Biochemist: The site on human nucleoredoxin-like protein 2 (NXNL2) mixes positively charged side chains with hydrophobic patches and exposed loop backbone. How does an antibody Fv satisfy all three?

The target sequence: MVDILGERHLVTCKGATVEAEAALQNKVVALYFAAARCAPSRDFTPLLCDFYTALVAEARRPAPFEVVFVSADGSSQEMLDFMRELHGAWLALPFHDPYRHELRKRYNVTAIPKLVIVKQNGEVITNKGRKQIRERGLACFQDWVEAADIFQNFSV

The starting Fv: VH: QVQLVQSGAEVKKPGSSVKVSCKASGYDFSSIRIHWVRQAPGQGLEWMGEILPTWGRADYNQRFKGRVTITADESTSTAYMELSSLRSEDTAVYYCARDSETGDKAFDIWGQGTLVTVSS VL: DIVMTQTPLSLSVTPGQPASISCRSSQSLLMSQGETYLHWYLQKPGQSPQLLIYEVSNRFSGVPDRFSGSGSGTDFTLKISRVEAEDVGVYYCMQSTHWPYTFGQGTKLEIK

Computed backbone of the complex, before any changes:
Amino acid sequence: MVDILGERHLVTCKGATVEAEAALQNKVVALYFAAARCAPSRDFTPLLCDFYTALVAEARRPAPFEVVFVSADGSSQEMLDFMRELHGAWLALPFHDPYRHELRKRYNVTAIPKLVIVKQNGEVITNKGRKQIRERGLACFQDWVEAADIFQNFSV
Amino acid sequence: QVQLVQSGAEVKKPGSSVKVSCKASGYDFSSIRIHWVRQAPGQGLEWMGEILPTWGRADYNQRFKGRVTITADESTSTAYMELSSLRSEDTAVYYCARDSETGDKAFDIWGQGTLVTVSS
Amino acid sequence: DIVMTQTPLSLSVTPGQPASISCRSSQSLLMSQGETYLHWYLQKPGQSPQLLIYEVSNRFSGVPDRFSGSGSGTDFTLKISRVEAEDVGVYYCMQSTHWPYTFGQGTKLEIK
């Protein structure tokens, strides 16, 4: 993820800090643009949580998949409350990191929620991740991992 | 029903400013980007800029940078466009429009337009 | 800025006959992921623009199937298989692939 997250740090919902490169290395990355105060974001987030949980947390071999939340919330507390309430055990860009604005522009986010699936170099696999999850469920991950340049040796 | 309803026509003198409002209803205003587009009499369409209300940051066509300010008030579901240092060539109908919900970067709902006339 | 060039600028059509409008961009509108943000709008007399076709070839909800869009790269076409009286107005192509977004100059369609 050198091209888009570089030496940045990411945060968990419990406040722990991790280095983005180490956390995202050799994974399909989903950039998740959302805000707690927006009903469509609140409607989709549980579906994304179920998707993530099935692929990562409850799989015999966790899939090489990570979600990075890019918050449009109004405060750090709103962001953390949202993550604790509805999110899976994934990562977020820190609320005060101004790079949130650069990511919104780079990936042309015109509405939220938005789920953009990217390769390790930041190239877009699909900007319709929300639609694909709604329509195809877990099956869409196989297409994403095939488009990504990562080693594929995962259990179901 | 999804609607964008704009403020009424205005007559302005050169050098002044105008602020046009665009009130949204029938959808989650905060979640979808709003654009401003103008049309001079007998002319085509010109994109002025945009704002995603949740994000609160506007982006502007460089042609208007320094003169245009786009804002959004989530509590009233209203977007605003303010154009300063008005000139006679700013006489136009000003439209607000929203992005499609599917992220296709197309404008699926338009306001009715606001005629701004700049004359001495 | 990307220049969008429409031809013809004016078109008179007998009802029931086909019409075709060309839109050419000064640069390719193809994104690396295969998406092309080229859209068509109709502005009927006295009205604001309305979306007809998005992303080259997709009809917007409620748009009659006599409207179709095609093209790739720099060359795009809007076709009306059988023009009706309600189709009168000015047709605009718009690109939103490259910043800033730009419109074609418009094609006025009239009934003979």

Structural biologist: All structures and binding effects here are computed predictions, not measurements. Numbering is sequential along each chain. H: and L: mark the antibody's heavy and light chains, and target residues have no prefix.

Biochemist: With the starting Fv as the reference, what does L:methionine 31 to asparagine do?

Structural biologist: This CDR-L1 methionine has no stable target contact, and the mutation is predicted to be neutral. Asparagine finds no lasting partner either.

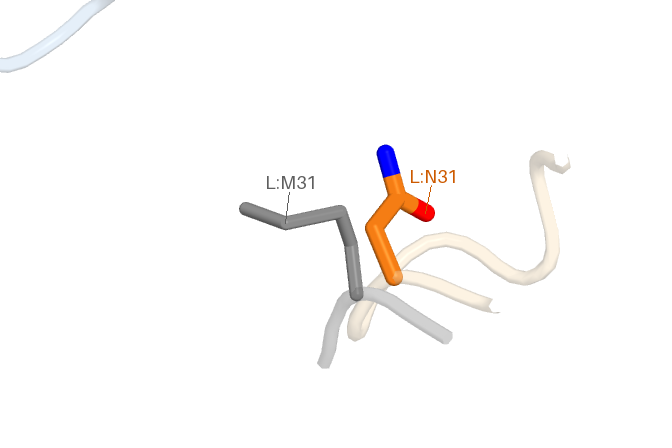
L:methionine 31 to asparagine, old side chain gray and new orange, with no target residue (blue in close-ups) near enough to draw. Throughout, dashed lines are the polar contacts of just the one model drawn; some don't hold up in repeat predictions, and the text doesn't count them.

Biochemist: And L:methionine 31 to phenylalanine?

Structural biologist: Predicted affinity is about the same. The ring only grazes Val124 and Asn127.

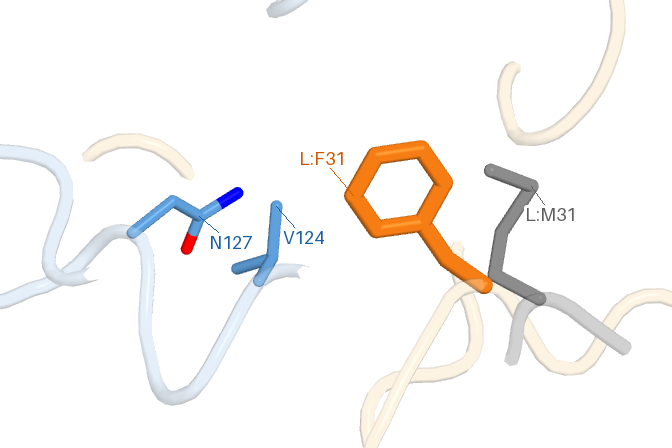
L:methionine 31 to phenylalanine, with Val124 and Asn127.

Biochemist: What about L:methionine 31 to tyrosine?

Structural biologist: Predicted affinity rises, and this variant becomes the reference. Tyrosine brushes Tyr107, Val124 and Asn127, while L:Ser32 now rests against Val124 and L:Tyr101 hydrogen-bonds to Asn108. Its own contacts are so light that the benefit may be indirect.

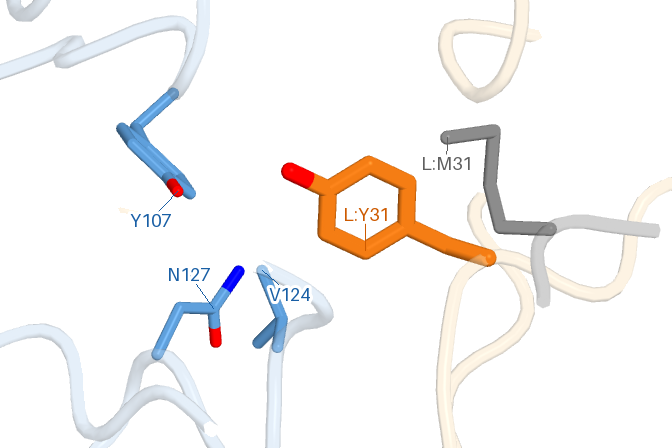
L:methionine 31 to tyrosine, with Tyr107, Val124 and Asn127.

Biochemist: How do H:isoleucine 32 to histidine and H:leucine 52 to tryptophan fare together?

Structural biologist: H:Ile32, in CDR-H1, lightly touches Thr110 and Ala111, and H:Leu52, in CDR-H2, packs against Val109 and Ile112. The variant is predicted to bind far worse. No reliable bound arrangement emerges. Tryptophan may crowd that target loop, but the two effects cannot be separated.

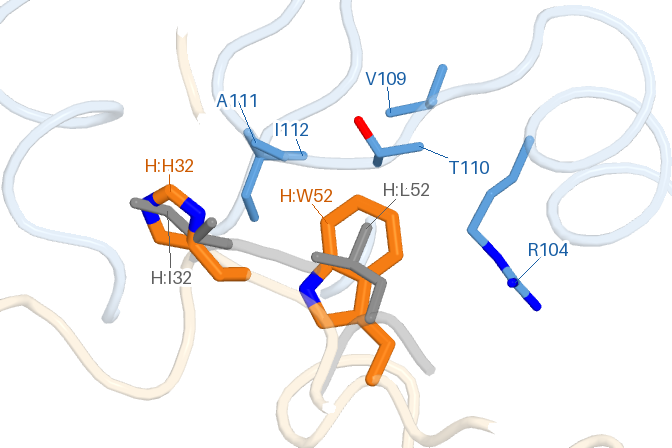
H:isoleucine 32 to histidine and H:leucine 52 to tryptophan, with Arg104 and Val109 through Ile112.

Biochemist: And H:isoleucine 32 to tryptophan with L:serine 32 to threonine?

Structural biologist: The isoleucine skims Thr110 and Ala111, and the CDR-L1 serine lies against Val124. Predicted affinity hardly moves. Tryptophan meets Ala111, and threonine contacts Val124 and Ile125 and hydrogen-bonds to their backbone. Extra contacts evidently need not bring a net gain.

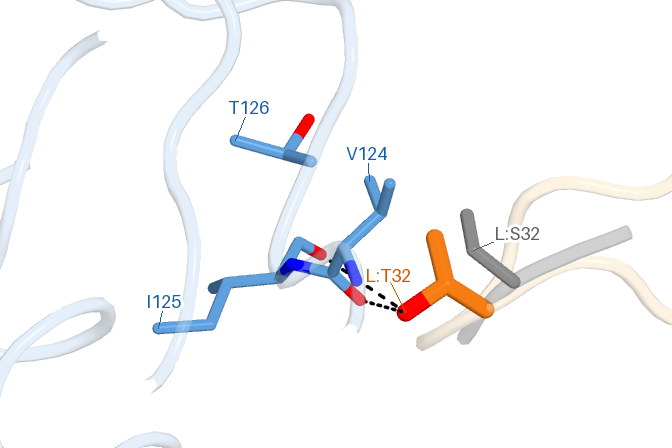
L:serine 32 to threonine, with Val124, Ile125 and Thr126.

Biochemist: What about H:tryptophan 55 to aspartate with H:aspartate 99 to serine?

Structural biologist: The CDR-H2 tryptophan nestles among Phe33, Val70, Ser71, Ala72, Arg100, His101, Arg104 and Ile112, hydrogen-bonding to His101. The CDR-H3 aspartate touches Thr110. Predicted affinity falls sharply, and the complex cannot be modelled with confidence. Losing the indole is the likelier cause, since a small charged group would fill that pocket poorly, though both positions change.

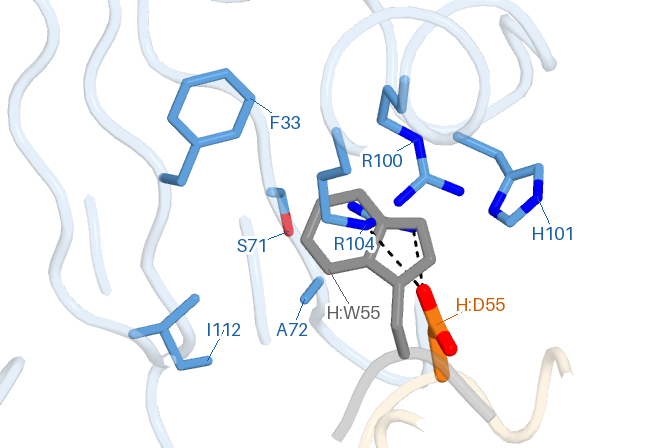
H:tryptophan 55 to aspartate, with target residues including Phe33, Ala72, His101 and Arg104.

Biochemist: And H:isoleucine 32 to tyrosine with H:arginine 57 to glutamate?

Structural biologist: The isoleucine has only glancing contact with Thr110 and Ala111, while the CDR-H2 arginine leans on His101. The pair is predicted to improve binding, and both enter the reference. Tyrosine packs against Ala111, and glutamate keeps the His101 contact and adds a hydrogen bond to it. An acid plausibly suits a helix bearing Arg104 and Lys105, but neither mutation can take the credit alone.

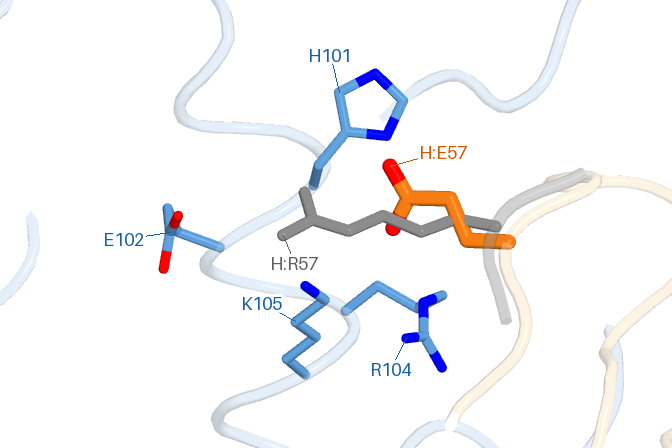
H:arginine 57 to glutamate, with His101, Glu102, Arg104 and Lys105.

Biochemist: What does L:serine 32 to phenylalanine do?

Structural biologist: The serine sits against Val124, and this replacement is predicted to be strongly deleterious. Phenylalanine reaches Glu123 and Val124, but CDR-H1 loses contacts with Asn108, Ala111 and Ile112. The ring may shift the whole Fv in a way the smaller threonine does not.

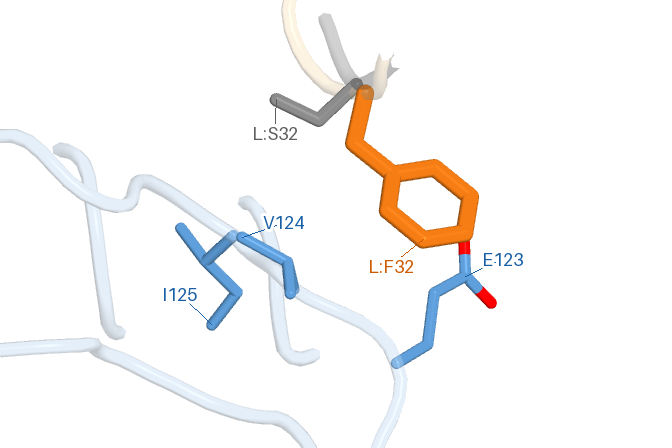
L:serine 32 to phenylalanine, with Glu123, Val124 and Ile125.

Biochemist: And H:leucine 52 to glutamate?

Structural biologist: In this reference the leucine loosely borders Arg104 and Val109 through Ile112. Predicted affinity is much lower. There is no dependable complex to inspect, but burying a charge against this largely nonpolar loop is probably costly, even near an arginine.

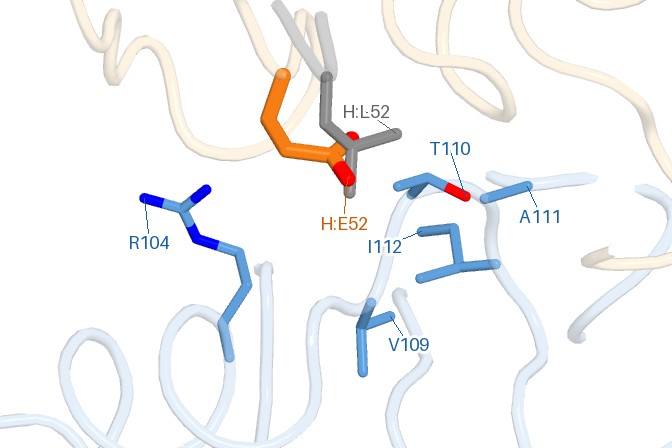
H:leucine 52 to glutamate, with Arg104 and Val109 through Ile112.

Biochemist: What about H:glutamate 57 to arginine with L:glutamate 35 to alanine?

Structural biologist: H:Glu57 hydrogen-bonds to His101. L:Glu35, in CDR-L1, hydrogen-bonds to Thr126 and Asn127 and touches Lys128. Together the mutations are predicted to impair binding severely, leaving the Fv's placement uncertain. Both remove a hydrogen-bonding acid near basic target residues, so either could contribute.

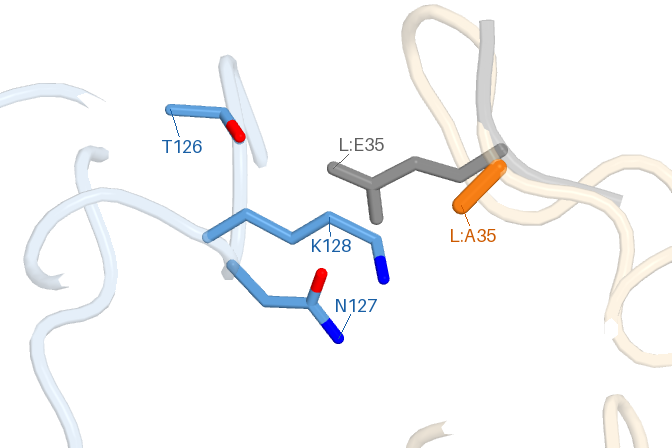
L:glutamate 35 to alanine, with Thr126, Asn127 and Lys128.

Biochemist: And H:arginine 33 to alanine?

Structural biologist: This CDR-H1 arginine hydrogen-bonds to Asn108, packs against Thr110 and pairs with it backbone to backbone. It also lies near Arg104. Predicted affinity is much higher with alanine, which joins the reference. Both Thr110 interactions survive, H:Leu52 settles against Thr110, and H:Thr54 gains hydrogen bonds to Arg37 and the Ala72 backbone. Relieving repulsion from Arg104 probably outweighs the lost Asn108 bond.

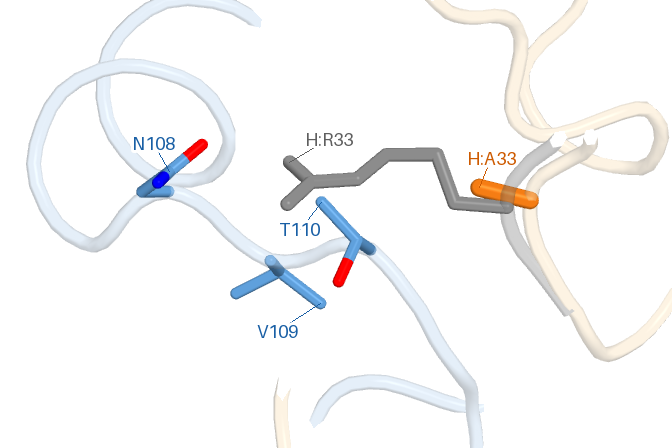
H:arginine 33 to alanine, with Asn108, Val109 and Thr110.

Biochemist: What does H:aspartate 99 to serine do alone?

Structural biologist: The aspartate now hydrogen-bonds to Thr110. The mutation is predicted to be neutral, so the reference stands. Serine bonds to both the side chain and backbone of Thr110, apparently an adequate substitute. That points toward H:Trp55 as the costly loss in the earlier pair, although the background differs.

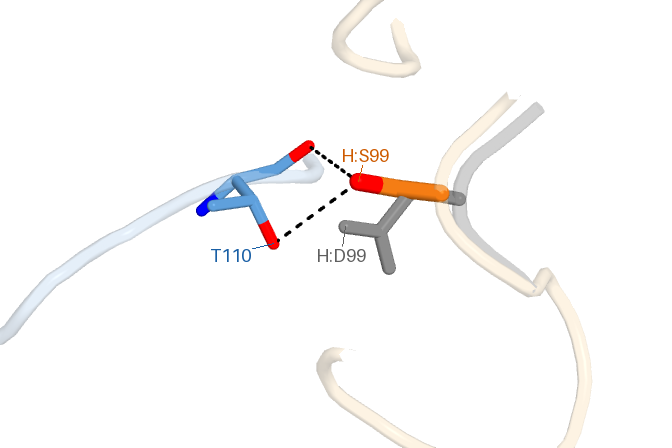
H:aspartate 99 to serine, with Thr110.

Biochemist: And H:serine 31 to methionine with H:threonine 54 to methionine?

Structural biologist: The CDR-H1 serine touches Pro40 and Ile112 and shares a backbone hydrogen bond with the latter. The CDR-H2 threonine bonds to Arg37 and Ala72 and packs against Ala72 and Ile112. This variant is predicted to bind worse. Both methionines make packing contacts, but the hydrogen bonds at H:54 disappear, and H:Asp28 loses Ala39 and Pro40. Those losses may explain the drop, though neither mutation is isolated.

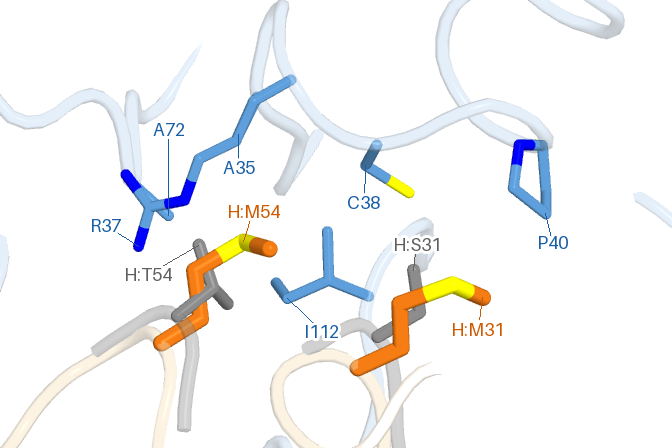
H:serine 31 to methionine and H:threonine 54 to methionine, with target residues including Arg37, Pro40, Ala72 and Ile112.

Biochemist: What about L:tyrosine 31 to isoleucine?

Structural biologist: The tyrosine now rests on Val124 and Asn127. Predicted affinity is essentially unchanged, and tyrosine stays. Isoleucine just reaches Asn127, so the ring seems dispensable in this background. The contacts do not explain why it helps earlier.

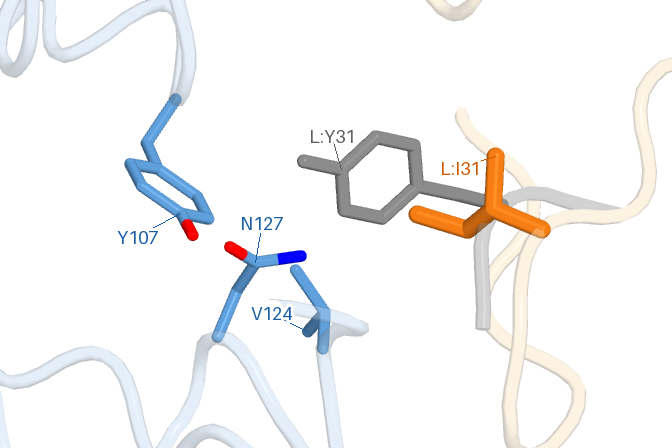
L:tyrosine 31 to isoleucine, with Tyr107, Val124 and Asn127.

Biochemist: Which variant ranks best overall?

Structural biologist: The one combining L:Tyr31, H:Tyr32, H:Ala33 and H:Glu57. It is predicted to bind far better than the starting Fv, with a confidently modelled interface.

Its sequence: VH: QVQLVQSGAEVKKPGSSVKVSCKASGYDFSSYAIHWVRQAPGQGLEWMGEILPTWGEADYNQRFKGRVTITADESTSTAYMELSSLRSEDTAVYYCARDSETGDKAFDIWGQGTLVTVSS VL: DIVMTQTPLSLSVTPGQPASISCRSSQSLLYSQGETYLHWYLQKPGQSPQLLIYEVSNRFSGVPDRFSGSGSGTDFTLKISRVEAEDVGVYYCMQSTHWPYTFGQGTKLEIK

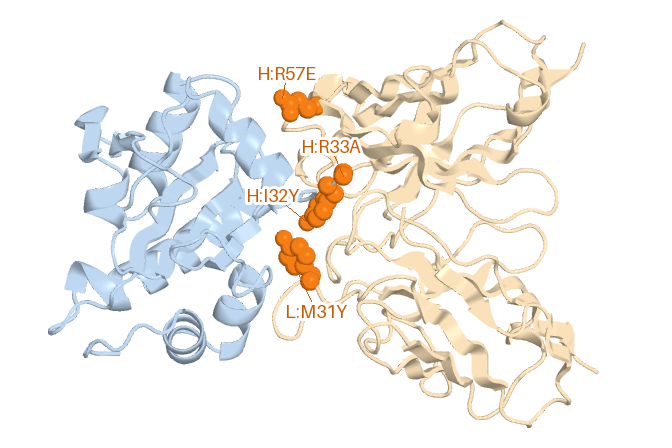
The whole final complex, target pale blue and Fv pale orange, with side chains that differ from the start as orange spheres.

Biochemist: So what does this target want from a binder?

Structural biologist: The predictions favor a large aromatic at H:55, in the pocket between Phe33 and His101, and backbone pairing from H:31 and H:33 to Ile112 and Thr110. Around that core they favor a small uncharged residue at H:33, a moderate hydrophobe at H:52, and probably a compact hydrogen-bonding one at H:54.

Acids appear to suit the rim. H:Glu57 and L:Glu35 supply hydrogen bonds, while H:Asp59, H:Glu74, H:Asp104 and L:Glu55 form modelled salt bridges to Arg104, Arg37, Lys114 and Lys128 respectively, though no variant tests those four. L:31 and H:99 tolerate some variation.

The predictions argue against positive charge at H:33 beside Arg104, an acid at H:52 and a bulky ring at L:32.